Scientist: A tyrosine sits amid the helical site on our target, a DUF86 domain-containing protein from Desulfobacterales, with prolines nearby and acidic residues around it.

The target sequence is: MQKELDELNKATDVLTYSYTKCAKIGVSADLSEEELESFEALTGRFARLSDIIIQKVFRYFDVLDLENSGTVRDRINRAEKKGIIESAEDFIHIRLLRNEIAHEYKSDTIYSIFESVLELTPPLLNSVEKIISYSERYLK

The starting minibinder, 68 residues long, is: NKEELREMELRYYRLFAKGVYLSQRLERARARGASPEEIAKLIRALEEFAAAFAKFLAEFRKFLERNQ

Folding the sequences together gives this model.
Amino acid sequence: MQKELDELNKATDVLTYSYTKCAKIGVSADLSEEELESFEALTGRFARLSDIIIQKVFRYFDVLDLENSGTVRDRINRAEKKGIIESAEDFIHIRLLRNEIAHEYKSDTIYSIFESVLELTPPLLNSVEKIISYSERYLK
Amino acid sequence: NKEELREMELRYYRLFAKGVYLSQRLERARARGASPEEIAKLIRALEEFAAAFAKFLAEFRKFLERNQ
């Protein structure tokens, strides 16, 4: 658990920095090379935090709560029921976007990915405080 | 000092992202025709957030003045 929370905090910090930078830039057809690099970093950091939360933290909570059966969708739905996330729908979209990012991206879809990452990063980040609070129940 | 500045910057970044999130929630609720009661609840959450953010910015400004 502590290893996952340390990884969570580090990944959150770097994503939050990239998000703040890219949110001010916005997505347009004329992004500079430097701006494109910033969006690529944002995309990678989004994917990493998404995996940490959904594939490690939520799974570990389910194991500790003796509820670890079913699909990733079931895991997300359980997290909503626990109050760790406010919208399972947002997190299902986060997972789908994460899978899209993991494929070899094609240049004709990259700007749409950047827009989606900007849109879904706030709900992803909002879960971090709730995850840390929920984890305290396992400290006795 | 350097550690304290970094901690304040990280708090700023997290607060910025939360502001965007709460704004998104209100916009989505309005778009789907949510009840006036739900809208009022979201507006109160935004107002409470704005007060907390203003308080943080005042603290951050004082920190920067002490360290010039």

Colleague: That tyrosine is the target's Y19, and the binder lays its first helix across it. All the structures and binding effects we discuss are computed, not measured. Each mutant builds on the best design so far, and only improvements are kept.

Scientist: What does F16H/K18L do? The binder's F16 rests on the target's Y19, T20 and A23, and its K18 forms a salt bridge with E129.

Colleague: It is a poorer predicted binder, with no reliable placement on the target. A more polar ring and the lost charge pair could each contribute.

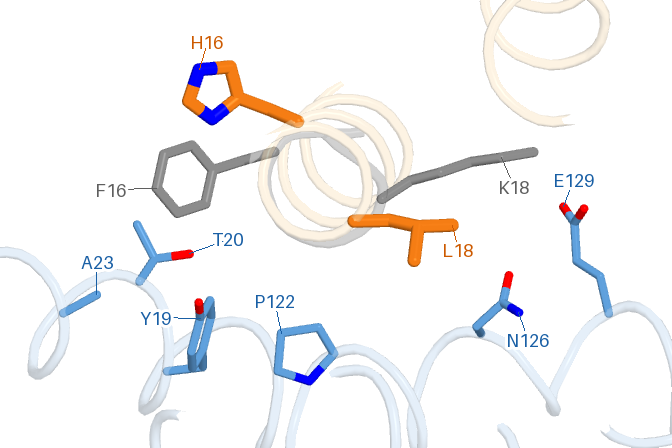
F16H/K18L near target Y19, T20, A23 and E129, with old side chains gray, new ones orange and target residues blue. In every panel, a dashed line is a polar contact in that particular model; the text counts only contacts that most of the models share.

Scientist: F16Q/R28N alters that same phenylalanine, along with the arginine paired with the target's D90.

Colleague: This mutant comes out behind in the prediction, and its position is uncertain. Glutamine lacks a broad nonpolar face and asparagine is short and neutral, so either may be responsible.

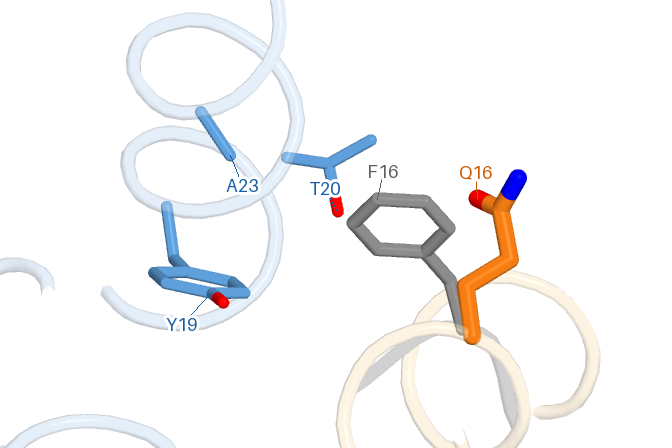
F16Q beside target Y19, T20 and A23.

Scientist: And Y13R/A17H/V20L? The binder's Y13 lies against target T16, Y17 and T20, its A17 against Y19, and its V20 against P122.

Colleague: It is predicted to bind more weakly, without a dependable pose. Larger side chains at 17 and 20 might crowd the interface, though the arginine could matter too.

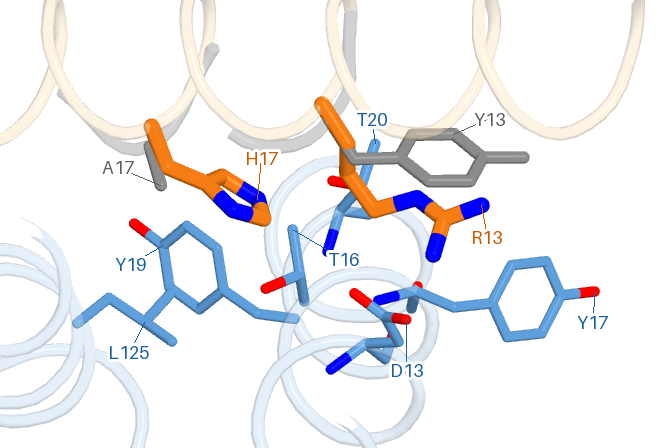
Y13R and A17H laid onto the earlier pose, near target T16, Y17, Y19 and T20.

Scientist: V20A alone trims the valine touching the target's P122.

Colleague: That is a better predicted binder, so we keep it. The alanine now rests on the target's Y19. A lone methyl group may let the helix settle closer while preserving nonpolar contact.

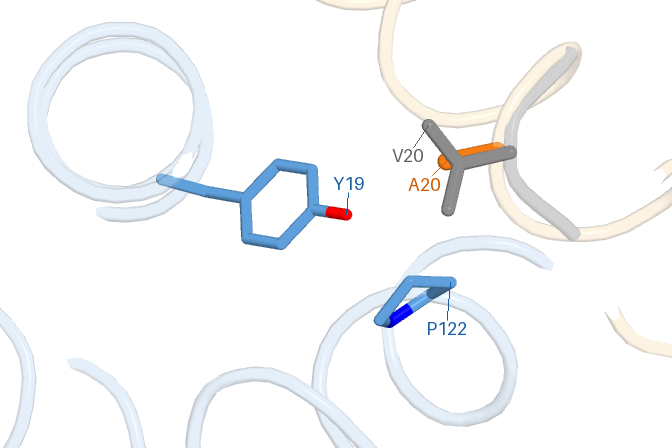
V20A with target Y19 and P122.

Scientist: What about Q24L? The binder's Q24 hydrogen-bonds to the backbone of target E119.

Colleague: Predicted binding is far weaker, and no convincing pose emerges. Leucine is similar in size, but its side chain cannot hydrogen-bond. Since nothing else changes, that bond probably helps locate the helix.

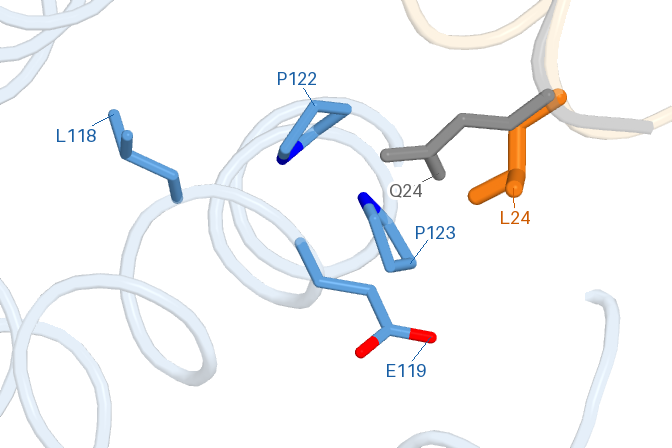
Q24L near target L118, E119, P122 and P123.

Scientist: Take A17Q/A20G/R25K. Both alanines touch the target's Y19, and R25 forms a salt bridge with its E86.

Colleague: It falls far behind in the prediction, with no trustworthy placement. Glutamine adds bulk, glycine removes a methyl and tends to loosen helices, and lysine has less reach than arginine. Their effects can't be separated here.

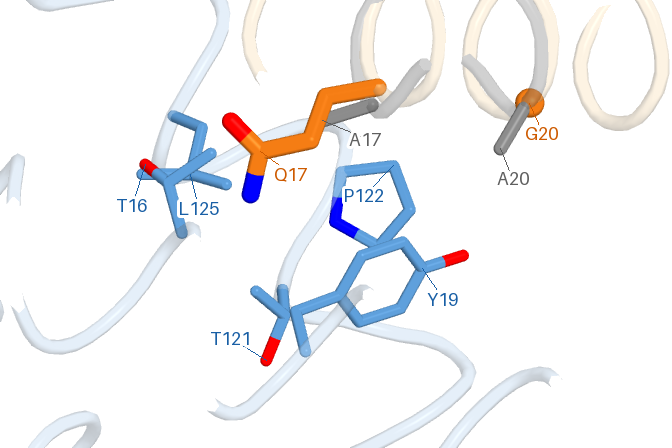
A17Q and A20G laid onto the earlier pose, near target T16, Y19 and P122.

Scientist: How does Y13N fare, replacing the ring that covers the target's T16, Y17 and T20?

Colleague: It is predicted to bind more tightly and becomes the best design so far. N13 still touches the target's T16 and now hydrogen-bonds to T20, while the binder's F16 gains contact with target K24. A compact amide seems to suit the threonine hydroxyl better than a large ring does.

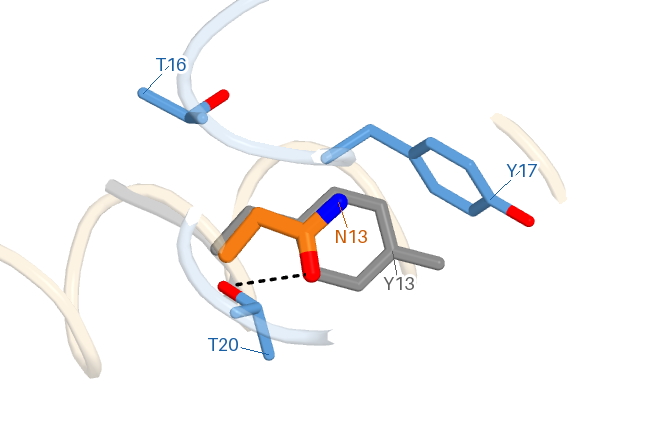
Y13N with target T16, Y17 and T20.

Scientist: Then F16I/R28K? F16 now spans target Y19, T20, A23 and K24, and R28 pairs with both D90 and E119.

Colleague: The mutant is a much poorer predicted binder, and its pose is unresolved. Lysine keeps the charge, so I suspect isoleucine, which is nonpolar but branched rather than flat.

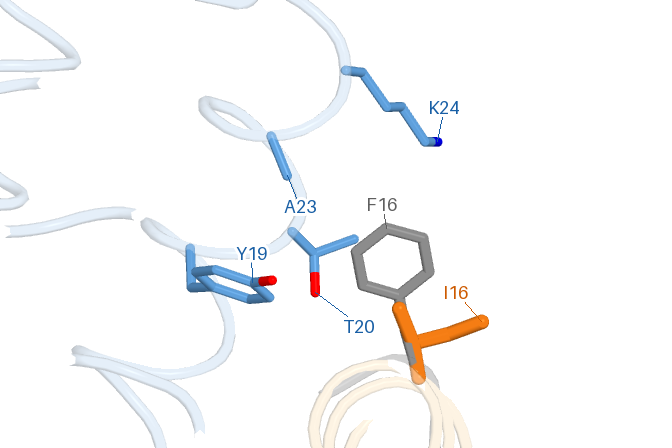
F16I beside target Y19, T20, A23 and K24.

Scientist: Consider Y12Q/A17W/K18Q. The binder's Y12 hydrogen-bonds to target K24, its A17 touches Y19, and its K18 only grazes E129 at this stage.

Colleague: It is predicted to bind far worse, with no credible placement. Tryptophan may not fit where alanine sits, but the other changes could also cost polar contacts.

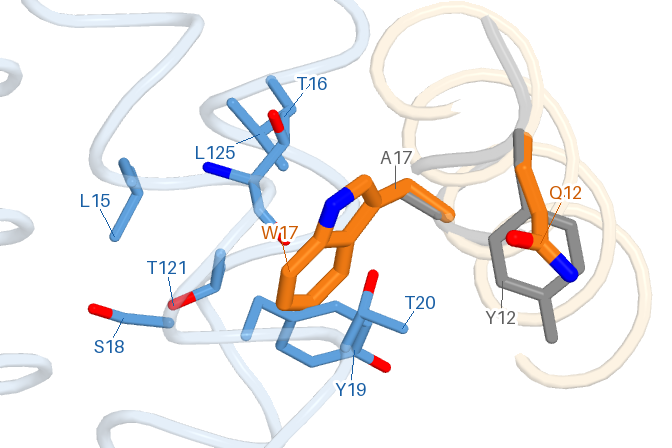
A17W and Y12Q laid onto the earlier pose, near target T16, Y19, T20 and L125.

Scientist: What happens with L10R/A52Y? L10 leans on the target's D13, while A52, on the binder's second helix, has no lasting target contact.

Colleague: This one comes out ahead in the prediction, and both changes carry forward. R10 still leans on D13, Y52 stays off the interface, and the binder's R14 gains contact with target T12. Positive charge near aspartate plausibly helps, but R10 shows no salt bridge, and neither change is isolated.

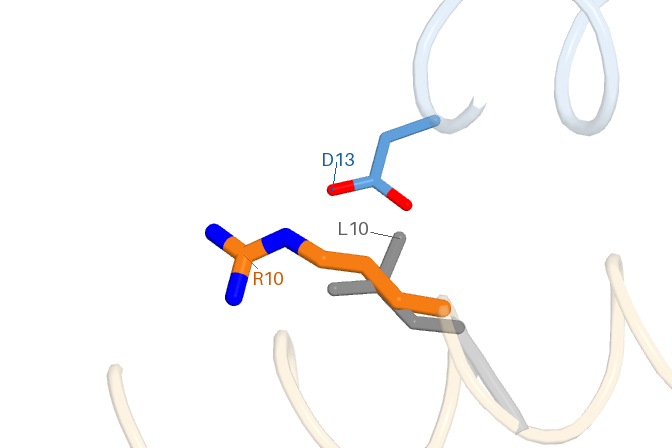
L10R beside target D13.

Scientist: R25Q/I43R changes the partner of the target's E86, plus a second-helix isoleucine with no regular target contact.

Colleague: It is predicted to bind much more weakly, and can't be placed with confidence. The lost salt bridge might be the cause, or arginine at 43 might disturb packing between the binder's helices.

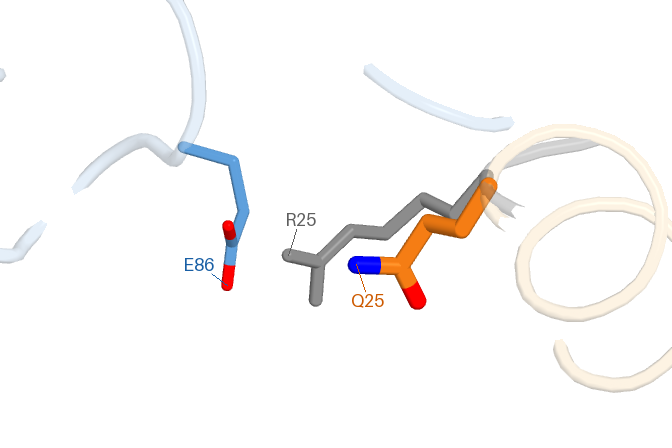
R25Q beside target E86.

Scientist: And R66E, reversing a charge near the binder's end that doesn't engage the target?

Colleague: Predicted binding is essentially unchanged, so R66 stays. The glutamate doesn't engage the target either, which probably explains the indifference.

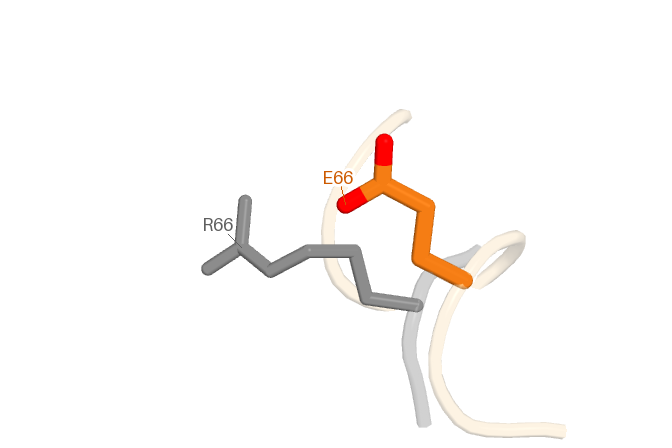
R66E, with no target residue close enough to draw.

Scientist: What of F16M/A20R/Y21P? F16 and A20 flank the target's Y19, and the binder's Y21 covers P122, P123 and N126.

Colleague: The prediction puts it far behind, with no settled pose. Proline interrupts a helix's backbone hydrogen bonds, arginine is large for position 20, and methionine gives up the ring. Any of these might suffice.

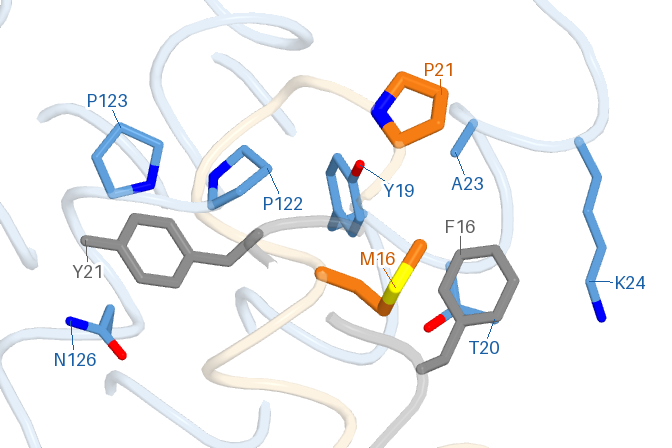
F16M and Y21P laid onto the earlier pose, near target Y19, A23, P122 and P123.

Scientist: Y21D changes only that tyrosine over the target's prolines and N126.

Colleague: It is a far poorer predicted binder, again lacking a reliable pose. Aromatic rings stack well against proline. Aspartate likely forfeits that packing while bringing negative charge near the target's E86.

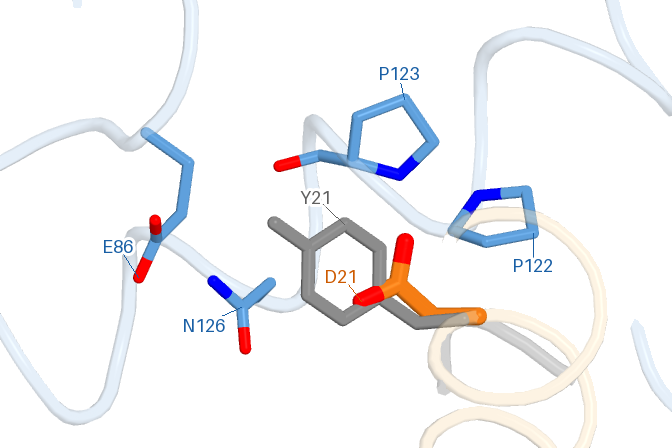
Y21D laid onto the earlier pose, near target E86, P122, P123 and N126.

Scientist: How about R10L/R25L/R30I? R10 touches target D13, R25 pairs with E86, and R30 has no consistent target contact.

Colleague: It is predicted to bind worse. L10 still touches D13, but neither L25 nor I30 holds a target contact, and F16 loses the target's K24. Removing positive charge opposite an acidic surface is a plausible reason.

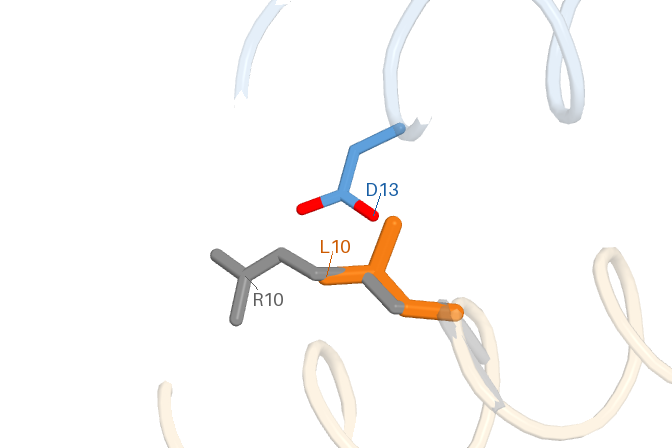
R10L beside target D13.

Scientist: R10M/K18G also replaces the arginine at the target's D13, along with K18, which here forms a salt bridge with E129.

Colleague: That lands far behind in the prediction, with its placement in doubt. Both charges go, and glycine in mid-helix may destabilize the binding surface.

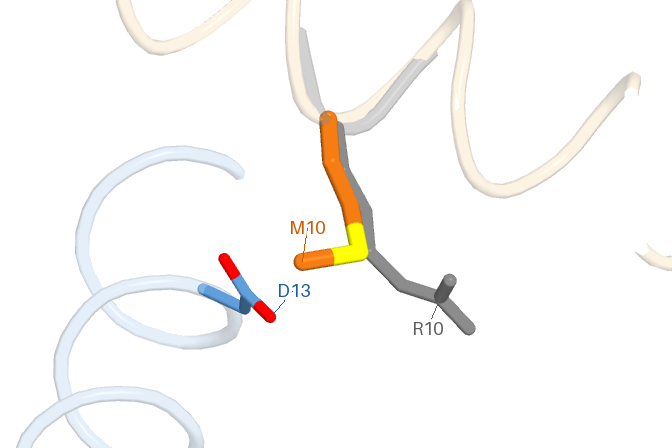
R10M laid onto the earlier pose, beside target D13.

Scientist: And F16Q/Y21H/R25K? That covers the ring against target Y19, the ring over the prolines, and the arginine at E86.

Colleague: Much weaker binding is predicted, and no clear pose results. Both large rings give way to smaller, more polar groups, which probably pack less well, though the lysine can't be excluded.

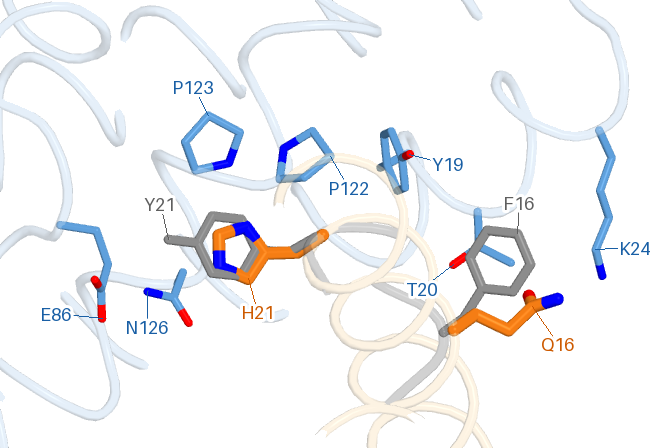
Y21H and F16Q laid onto the earlier pose, near target Y19, T20, P122 and P123.

Scientist: What does R28K/L42R/L64K do? R28 bridges the target's D90 and E119, and the leucines, on the second helix, make no sustained target contact.

Colleague: It is predicted to bind better, so all three changes are kept. K28 maintains both salt bridges, while R42 and K64 stay off the interface. The contacts don't explain the gain, although added positive charge might suit this acidic site. Lysine's acceptability here also strengthens my suspicion of F16I in the earlier mutant.

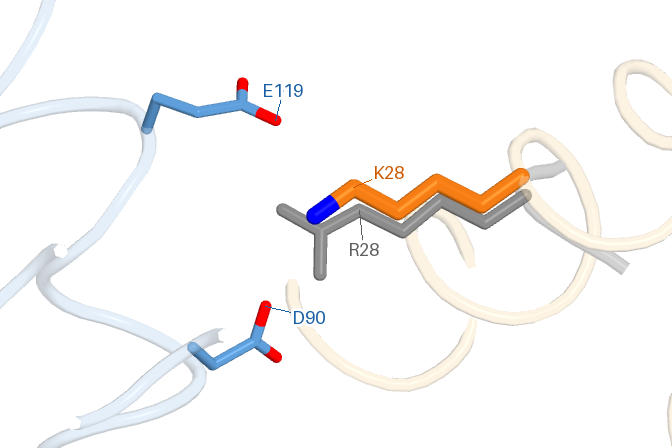
R28K with target D90 and E119.

Scientist: And R25Q by itself, changing the arginine paired with the target's E86?

Colleague: It comes out about level in the prediction, so R25 stays. Q25 just brushes target E86 and D90, and the binder's K28 loses its bridge to E119. The E86 salt bridge therefore looks dispensable here. That points to I43R as the trouble in R25Q/I43R, although the background has since changed.

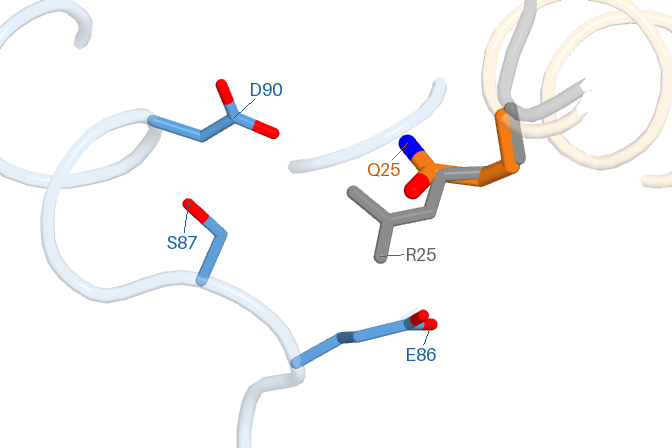
R25Q near target E86, S87 and D90.

Scientist: Which design is best overall?

Colleague: The one carrying L10R/Y13N/V20A/R28K/L42R/A52Y/L64K. It is predicted to bind far more tightly than the start, with a confidently modelled interface.

Its sequence is: NKEELREMERRYNRLFAKGAYLSQRLEKARARGASPEEIAKRIRALEEFAAYFAKFLAEFRKFKERNQ

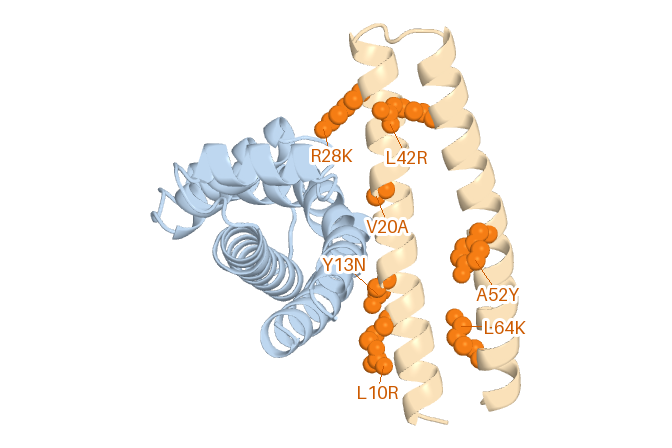
The final complex, with the target pale blue, the binder pale orange and side chains differing from the start as orange spheres.

Scientist: So what does this target want from a binder?

Colleague: The predictions favor a helix with small side chains between aromatic ones. On the binder, alanines at 17 and 20 face the target's Y19, F16 covers Y19, T20, A23 and K24, and Y21 lies over the prolines while hydrogen-bonding to E86. Polar groups appear to position it: N13 bonds to target T20, Q24 to the E119 backbone, and Y12 to K24. Single changes support A20, N13, Y21 and Q24, while the case for F16 and A17 rests on combined changes.

Around the edges, the predictions favor positive side chains, with binder positions 10 and 14 near target D13 and position 28 between D90 and E119. Position 25 accepts arginine or glutamine. They argue against leucine at 24 and aspartate at 21 and, less directly, against losing the ring at 16, adding bulk at 17 or 20, or putting glycine or proline in the binding helix.